# Shaping a nanobody against a DUF5615 family PIN-like protein

The target is a DUF5615 family PIN-like protein from Rhodothermales, and the sequence shown may be one domain of it. The binding site spans helices, strands and loops, mixing hydrophobic side chains with charged ones.

Target sequence: MRLLVDQNVPRAVVTALREDGHDVTWAQTSHPGDPDDVLLEAAQTDDRVVITFDTDFGTLAFEEGHPASSGIILFRLTLTSPSRVAEIVRDALRSRDDWEGQFSVVDDHQIRMRPLPGT

Starting binder, a nanobody of 125 residues: EVQLVESGGGLVEAGGSLRLSCVASGLTSSNYAMAWFRQVPGQEREFVSHIGWNLIGPYYADSVKGRFTISRDNAKNAMYLQMNELKPDDTAVYYCAAIENIEDDFLDPKYETFWGQGTQVTVSS

Modelled complex:
């Protein structure tokens, strides 16, 4: 997949996704210090699904009307360790291929999806 | 009220096996995740294993991978940890944990973590 990974996501996740053949732009290296609305716009322009641990992207898309039709995946992982986060993220992306156009929440027990505005 | 009850701990010789059980009650949903943690006195709780609702997982700490197997029985709201090839370093209090979504705010979901009382596992040489 074509992905934009939020700057707070660990390097181990970025490395794992690239090993699986995903085209990853990492905000830590490509957009240092850029706020979430700038990252979301960059993802739209470059047709990338956003990967984040931050609820702000959902607010930007649903409440503030920012374009987000490329897709957003929010990970909310609590019952895990840092070494497991990369494994969980890669497994989630392998489990399905319908992430575009969706706001998705992946937590410790399930995946939930809702269509993004303007899709 | 959510309650988690662990059982199956005890004393076992190195190289032996134990099977831990955790039974949950009072959960409001069938969609929840469960995990095992362990703690040695004077140390922080250590992740052991995690099992979710769907096909994501299970996951294991590197120190137990290949020796421990987590499973769940959703009909009984139960989780199990099969511990094989036990080592003295596996000696700890083992805690069951469960996490449940407590608010249906899709954009900012809220979770609550529940813990059992713990069960002692002691591995002698």
């Amino acid at each position: 997949m074509r992905l934009l990974v939020d700057q707070n996501v660990p390097r181990a996740v970025v490395t794992a996704l690239r090993e699986d053949g995903h085209d990853v732009t990492w905000a830590q290296t490509s957009h240092p210090g850029d706020p979430d609305d700038v990252l979301l716009e960059a993802a739209q322009t470059d047709d990338r699904v956003v990967i984040t641990f931050d609820t702000d992207f959902g607010t930007l898309a649903f409440e503030e009307g920012h374009p987000a039709s490329s897709g957003i995946i929010l990970f909310r992982l609590t019952l895990t360790s840092p070494s497991r986060v990369a494994e969980i993220v890669r497994d989630a992306l392998r489990s399905r291929d319908d992430w575009e156009g969706q706001f998705s929440v992946v937590d410790d027990h399930q995946i939930r999806m809702r269509p993004l505005p303007g899709t | 009220e959510v309650q988690l009850v662990e059982s199956g701990g005890g004393l076992v010789e190195a190289g032996g096996s134990l099977r831990l059980s955790c039974v949950a009650s009072g959960l409001t949903s069938s969609n929840y995740a469960m995990a095992w943690f362990r703690q040695v006195p004077g140390q922080e709780r250590e992740f052991v294993s995690h099992i979710g609702w769907n096909l994501i997982g299970p996951y294991y700490a590197d120190s137990v991978k290949g020796r421990f197997t987590i499973s769940r029985d959703n009909a009984k709201n139960a989780m199990y940890l099969q511990m094989n090839e036990l080592k003295p370093d596996d000696t700890a209090v083992y805690y069951c944990a469960a996490i449940e979504n407590i608010e249906d705010d899709f954009l900012d979901p809220k979770y609550e973590t529940f813990w059992g009382q713990g069960t002692q596992v002691t591995v002698s040489s």

All structures and binding outcomes here are computed, not measured. Residues are numbered sequentially along each chain, without an antibody numbering scheme, and CDR1, CDR2 and CDR3 are the nanobody's variable loops. At each step a script mutates the parent, meaning the best design so far. Mutations always belong to the binder.

## The CDRs against the target's strands and loops

Step 1. Is I56N/F106I predicted to strengthen or weaken binding?

Result: Predicted to weaken it, so the starting design stays the parent. Binder I56 in CDR2 rests against target I111, while F106 in CDR3 covers a strand patch of target F103, V105, R112, M113 and R114. Asparagine makes the first contact polar and isoleucine shrinks the second. Either could matter, but the variant has no reliable pose to inspect.

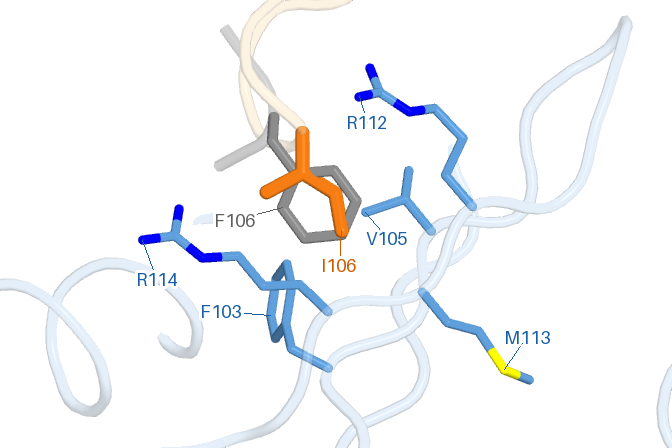
F106I, with the old side chain gray, the new one orange, and target F103, V105, R112, M113 and R114 blue. The close-ups each come from a single predicted structure, whose polar contacts are dashed; the discussion ignores those that don't recur across predictions.

Step 2. Is A33V/N54I/D108P modelled as a stronger or a weaker binder than the parent?

Result: A far weaker one in the model, with no dependable pose. Binder A33 in CDR1 lies against target D108 and H109, where valine may not fit, and binder N54 only grazes the target. Proline also removes the charge that binder D108 uses for a salt bridge to target R76.

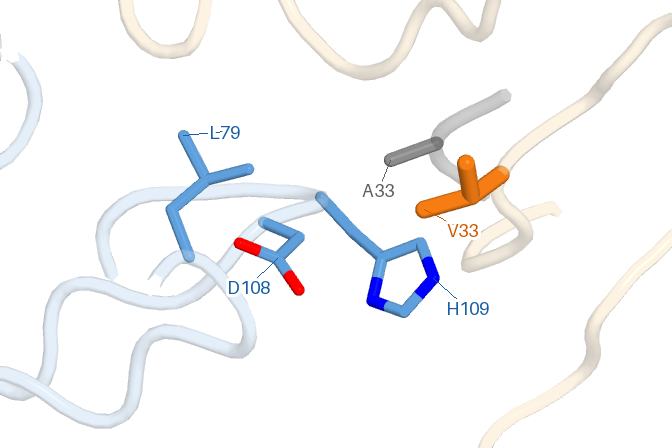
A33V beside target L79, D108 and H109.

Step 3. Is the design expected to bind worse after Y32N/A33Y/L107W/D108L?

Result: Yes, predicted binding is far worse, and the complex cannot be placed with confidence. Binder Y32 hardly meets the target, but tyrosine at 33 may crowd target H109. Tryptophan may likewise be too large where binder L107 meets target G58, F62 and F103. Leucine at 108 cannot keep the salt bridge.

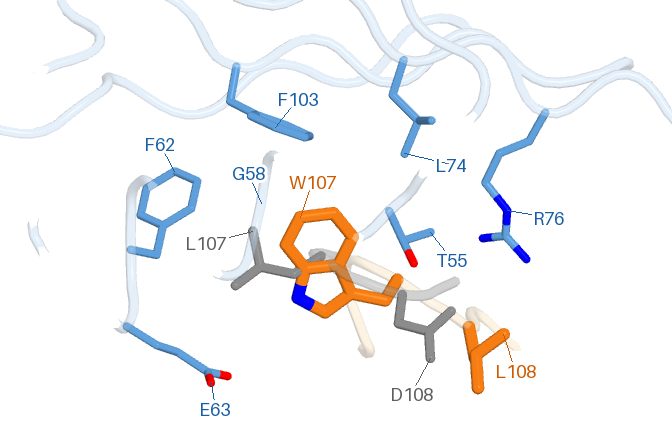
L107W and D108L with target G58, F62, R76 and F103.

Step 4. After A33V/M34V/Y59R/F106D, does predicted binding go down?

Result: Yes, it falls sharply, leaving no trustworthy pose. F106D puts a charge on the largely hydrophobic strand patch. Y59R removes a ring that lies against target R84, E87 and I88 and hydrogen-bonds to D91. Both are plausible costs, though the CDR1 mutations may contribute.

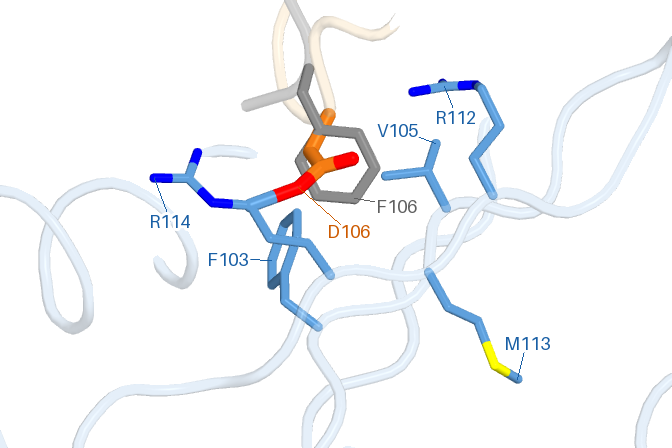
F106D against target F103, V105 and R112 to R114.

Step 5. Does N54V/L107D improve or worsen predicted binding?

Result: It worsens it greatly. No convincing pose emerges, but aspartate would probably pay heavily to shed its water beside target F62 and F103, where leucine sits in the parent. Valine also takes away the polar group at binder position 54.

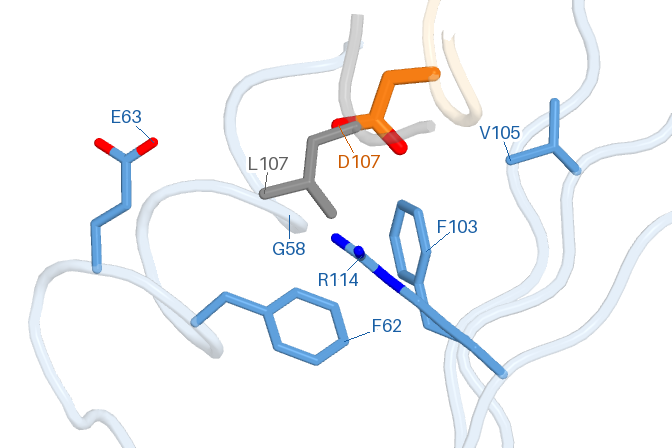
L107D near target G58, F62, E63 and F103.

Step 6. Can Y59T/N101D/P109R be made without an expected loss of binding?

Result: No, binding is predicted to drop, and the starting design remains the parent. Threonine is probably too short to reach target D91. Arginine replaces a rigid proline whose backbone hydrogen-bonds to target R76, and may bring like charges together. Binder N101 has little contact to lose. The new geometry is too uncertain to test these ideas.

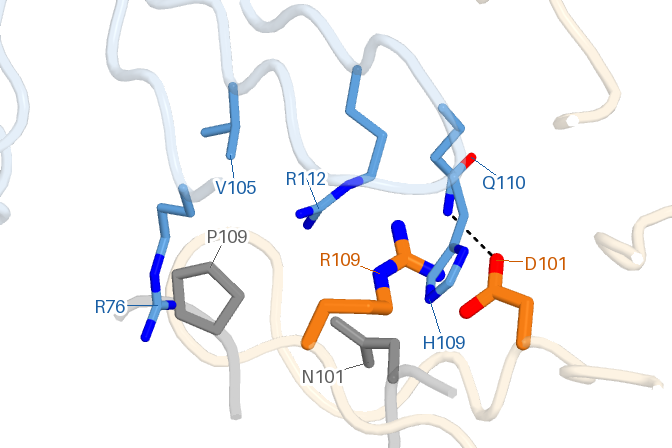
P109R and N101D with target R76, H109 and R112.

## The helix face and the flanking CDR contacts

Step 7. Is Y59L/T113R predicted to strengthen or weaken binding?

Result: Predicted to strengthen it, and this variant becomes the parent. Binder L59 keeps contact with target I88 but loses the bond to D91, and R113 only brushes target L79. The pose shifts: binder H50 gains a hydrogen bond to target H109, and binder N54 gains one to the backbone of target I111, while binder A33, A35 and F47 lose some packing. The benefit may come from this resettling, since the mutated residues' own contacts do not explain it.

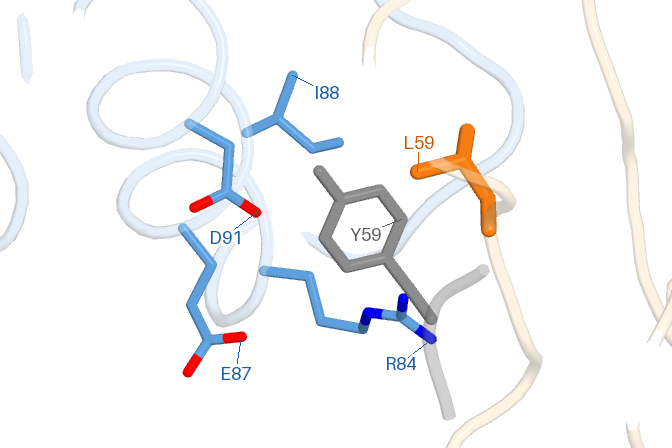
Y59L facing target R84, E87, I88 and D91.

Step 8. Is N54F/D104E/P109W/Y111Q modelled as a stronger or a weaker binder than the parent?

Result: It is predicted to be much weaker and finds no reliable pose. A phenylalanine side chain cannot hydrogen-bond as asparagine can, and glutamate lengthens the side chain that pairs with target R112. Binder Y111, which bonds to target D107 and Q110, loses its ring, while tryptophan adds bulk nearby. These effects cannot be separated.

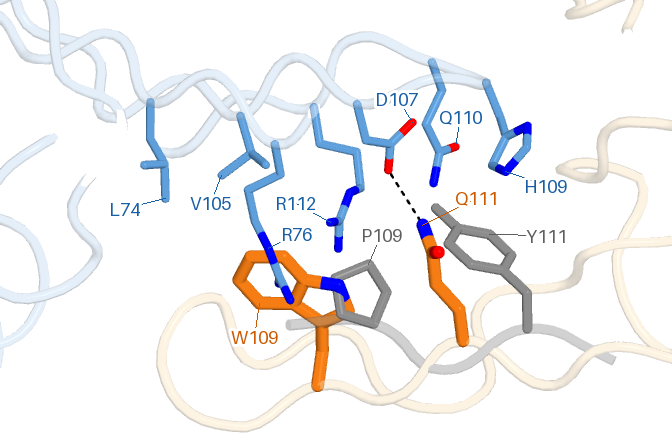
Y111Q and P109W among target R76, D107, Q110 and R112.

Step 9. Is the design expected to bind worse after L59F/L107F?

Result: Yes, predicted binding is worse. Binder F59 still meets target I88. Binder F107 adds target F62 to its contacts with G58 and F103, but loses a backbone hydrogen bond to target R76. The backbone bond between binder W53 and target H109 also gives way to packing. The larger rings may buy contact at the expense of hydrogen bonds.

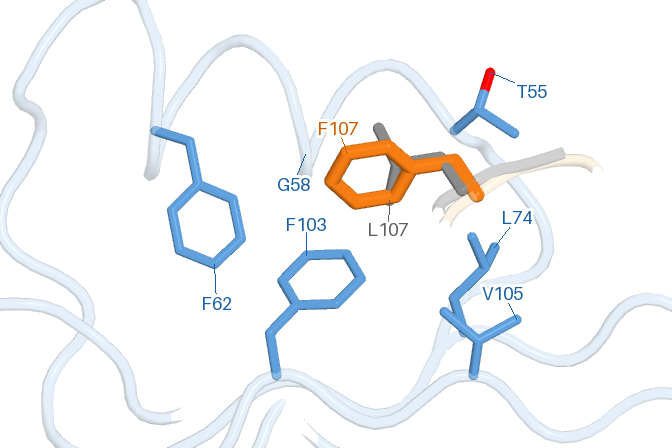
L107F beside target G58, F62 and F103.

Step 10. After D104Y/F106M, does predicted binding go down?

Result: Yes, steeply, and the variant's placement is uncertain. Tyrosine cannot reproduce the salt bridge from binder D104 to target R112. Methionine stays hydrophobic, but its flexible chain may cover the strand patch less snugly.

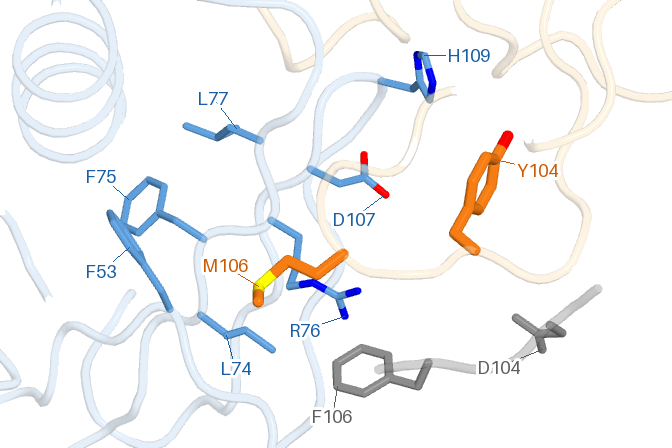
F106M and D104Y, with the variant laid onto the parent's pose, near target L74, R76, D107 and H109.

Step 11. Does G52L/N54T/D108E improve or worsen predicted binding?

Result: It worsens it by a wide margin. With no credible pose, the clues come from the parent. Leucine adds bulk where glycine skims target H109, threonine may miss the backbone of target I111, and glutamate changes the reach of the salt bridge to target R76.

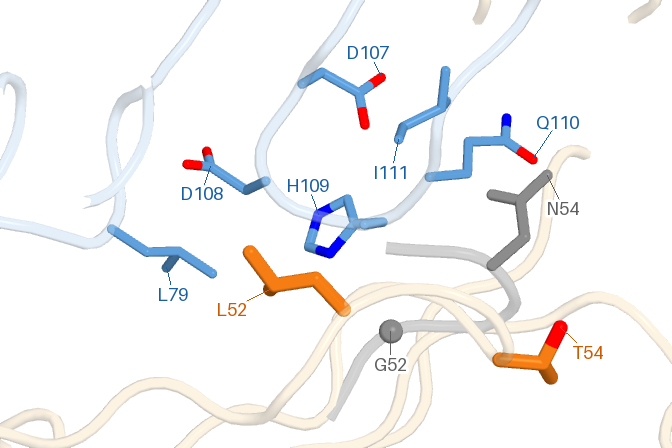
N54T and G52L, with the variant laid onto the parent's pose, beside target H109, Q110 and I111.

Step 12. Can I56L/D105P be made without an expected loss of binding?

Result: No, predicted binding drops. Binder position 56 leaves target A92 and S95 for target I111, while proline keeps the backbone hydrogen bond to target R112. Losing the helix contact may matter, but binder W53 and F106 gain contacts, so the structure offers no clear explanation.

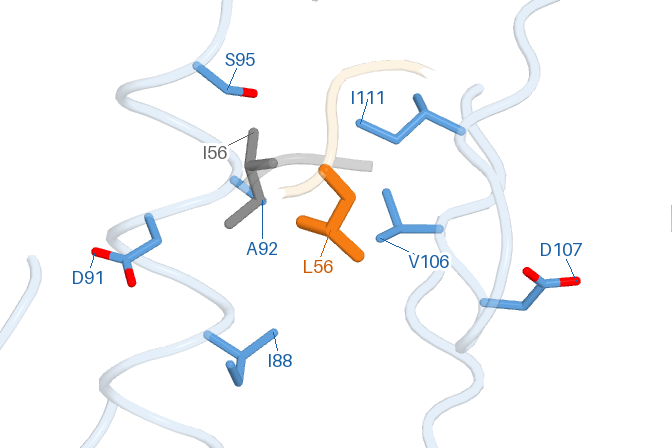
I56L with target A92, S95 and I111.

## CDR3 and the surface around target L79

Step 13. Is L59Y/I99V/F106I/D108H predicted to strengthen or weaken binding?

Result: Predicted to strengthen it, and all four mutations pass into the parent. The restored Y59 bonds to target D91 again, V99 meets target L79 in place of H109, and I106 covers the same strand patch as phenylalanine did. Binder H108 exchanges the salt bridge to target R76 for a hydrogen bond to target E63.

The pose shifts, bringing binder A35 and F37 onto target L79 at the cost of hydrogen bonds to target H109. Better burial of that leucine may underlie the gain. F106I also appears in the weaker variant of step 1, a reminder that a group's outcome does not judge each member.

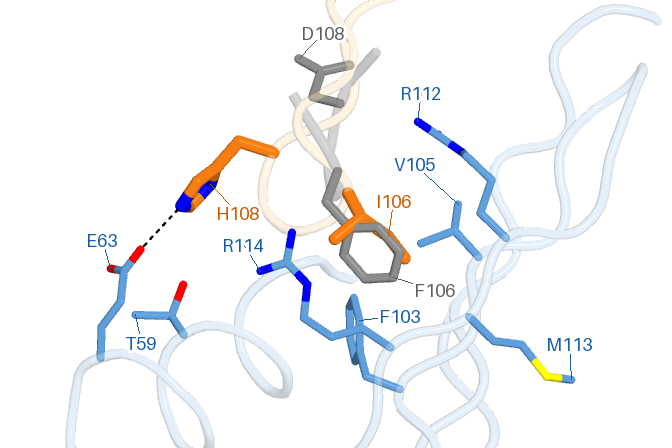
F106I and D108H with target T59, E63, F103, V105 and R112 to R114.

Step 14. Is A33V/I56N/N101Y/L107F modelled as a stronger or a weaker binder than the parent?

Result: A far weaker one by prediction, without a settled pose. Valine may again crowd target D108 and H109, and asparagine is a poor partner for target I111. The other mutations add rings at a marginal contact and against target F62 and F103. No single cause stands out.

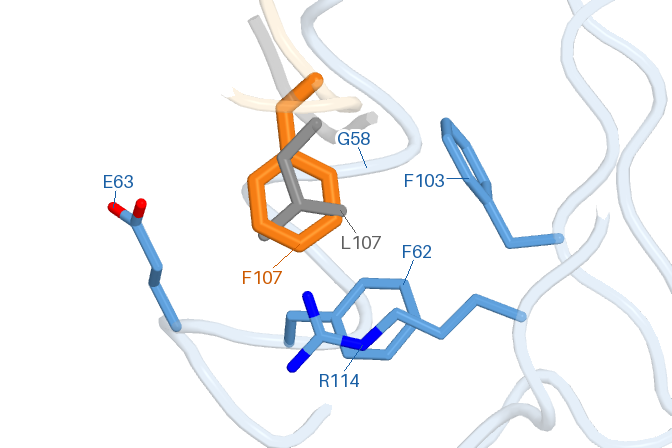
L107F near target F62, E63, F103 and R114.

Step 15. Is the design expected to bind worse after W53F/V99I/I106F/R113T?

Result: Yes, it is expected to bind far worse. Binder F106 covers the usual patch, and F53 keeps target Q110 but loses H109. As the pose shifts, binder I99 turns to target H109, and binder A35 and F37 leave target L79. Threonine also loses the hydrogen bond from binder R113 to the backbone of target T78. A looser hold on this target loop is a likely cause.

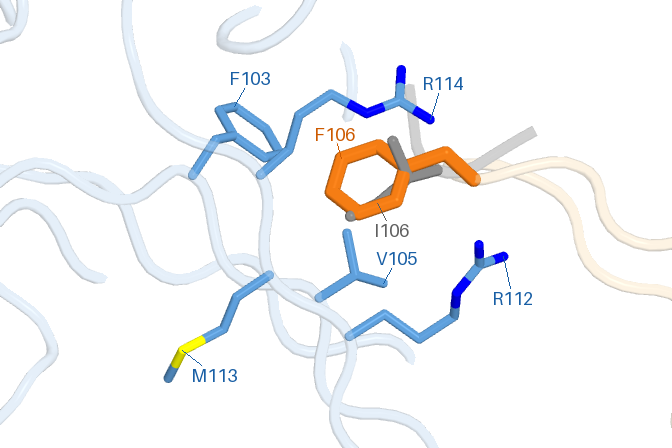
I106F against target F103, V105 and R112 to R114.

## CDR1, CDR2 and the loop around target H109

Step 16. After A35M/I56F/D105A, does predicted binding go down?

Result: Yes, it goes down a long way. Binder F56 spreads across target I88, D91, A92, S95 and I111, yet the pose moves. Binder position 35 trades target L79 for H109, and framework F47 loses target T80 and S81. Binder position 105 stays peripheral. Broader contact on the helix apparently does not repay the losses on the L79 loop.

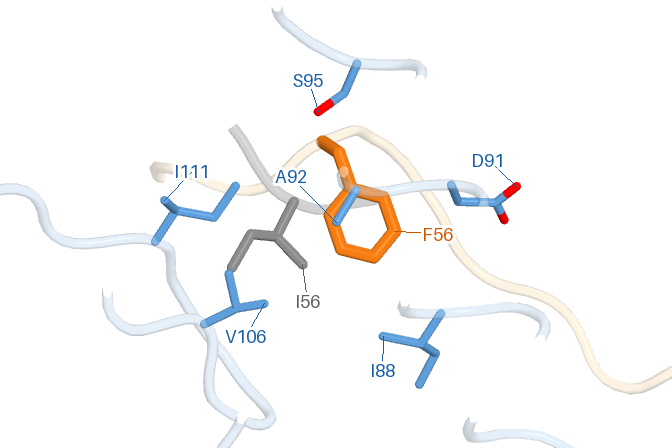
I56F, with the old binder laid onto the new pose, among target I88, D91, A92, S95 and I111.

Step 17. Does W53F/L55D/L107I improve or worsen predicted binding?

Result: It improves it, and the variant becomes the parent. The smaller ring of binder F53 adds target V106 and D108 to its contacts with H109 and Q110. Binder I107 keeps target F62 and exchanges F103 for G58, while position 55 has no lasting contact before or after. Elsewhere, binder I56 gains target A92 and binder H50 loses packing against target D108. A closer fit of F53 may help, but step 15 suggests that this depends on the surrounding design.

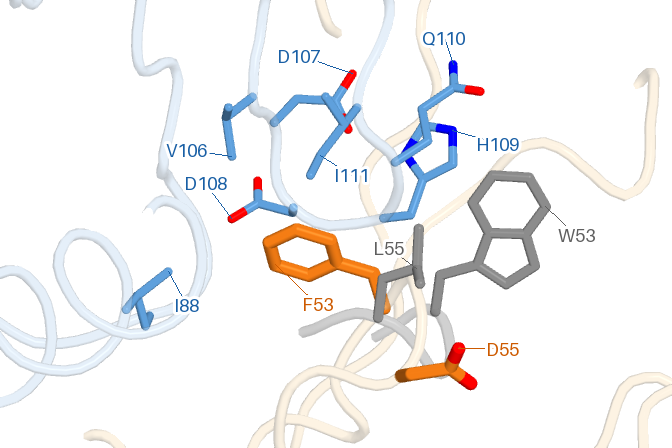
W53F and L55D with target V106, D108, H109 and Q110.

Step 18. Can N31K/I56V/A97L be made without an expected loss of binding?

Result: No, a large drop is predicted, so the parent stays. Binder K31 touches target H109 but loses the backbone hydrogen bond, and V56 moves from the helix to target D108, H109 and Q110. Binder L97 reaches target L79, while binder F47 loses target L79, T80 and S81. The added leucine may displace existing packing.

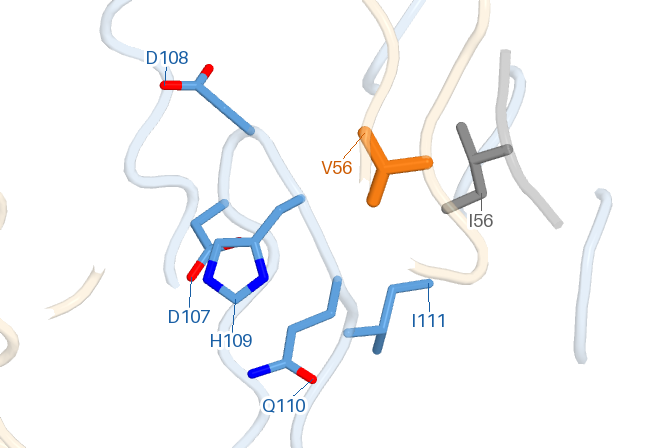
I56V, with the old binder laid onto the new pose, beside target D108, H109 and Q110.

## The whole interface

The best design comes from step 17 and is predicted to bind far better than the start, with a confidently modelled interface. It carries W53F/L55D/I99V/F106I/L107I/D108H/T113R, position 59 having returned to tyrosine.

Final sequence: EVQLVESGGGLVEAGGSLRLSCVASGLTSSNYAMAWFRQVPGQEREFVSHIGFNDIGPYYADSVKGRFTISRDNAKNAMYLQMNELKPDDTAVYYCAAVENIEDDIIHPKYERFWGQGTQVTVSS

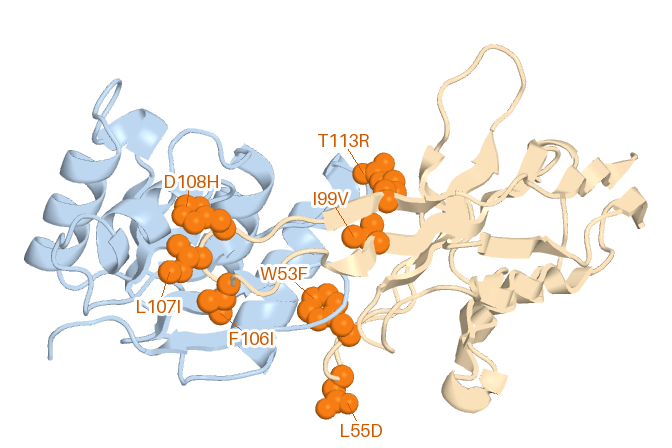
The final complex, with the target pale blue, the binder pale orange and the side chains that differ from the start as orange spheres.

What does this target want from a binder? No mutation is tested alone, so the preferences are inferred from combinations. The predictions favor enclosing target L79 with small side chains at binder A35 and V99 and rings at F37, F47 and H50, while binder R113 bonds to the neighboring target backbone. On the target's strand patch they favor isoleucine or phenylalanine at binder position 106. Beside target F62 they favor isoleucine or leucine at binder position 107.

Around target H109, the predictions favor a small binder A33 and an aromatic residue at 53. Binder I56 and Y59 cover the helix bearing target D91, although leucine at 59 also appears in an improved design. Polar contacts complete the interface: framework D62 pairs with target R84, binder Y111 bonds to target D107 and R112, and binder H108 bonds to target T59 and E63.

The predictions argue against enlarging binder A33, replacing N54, I56 or P109, placing aspartate at 106 or 107, and putting an aromatic ring at 107. Once target L79 is enclosed, they also disfavor new contacts that come at the cost of the hold on its loop.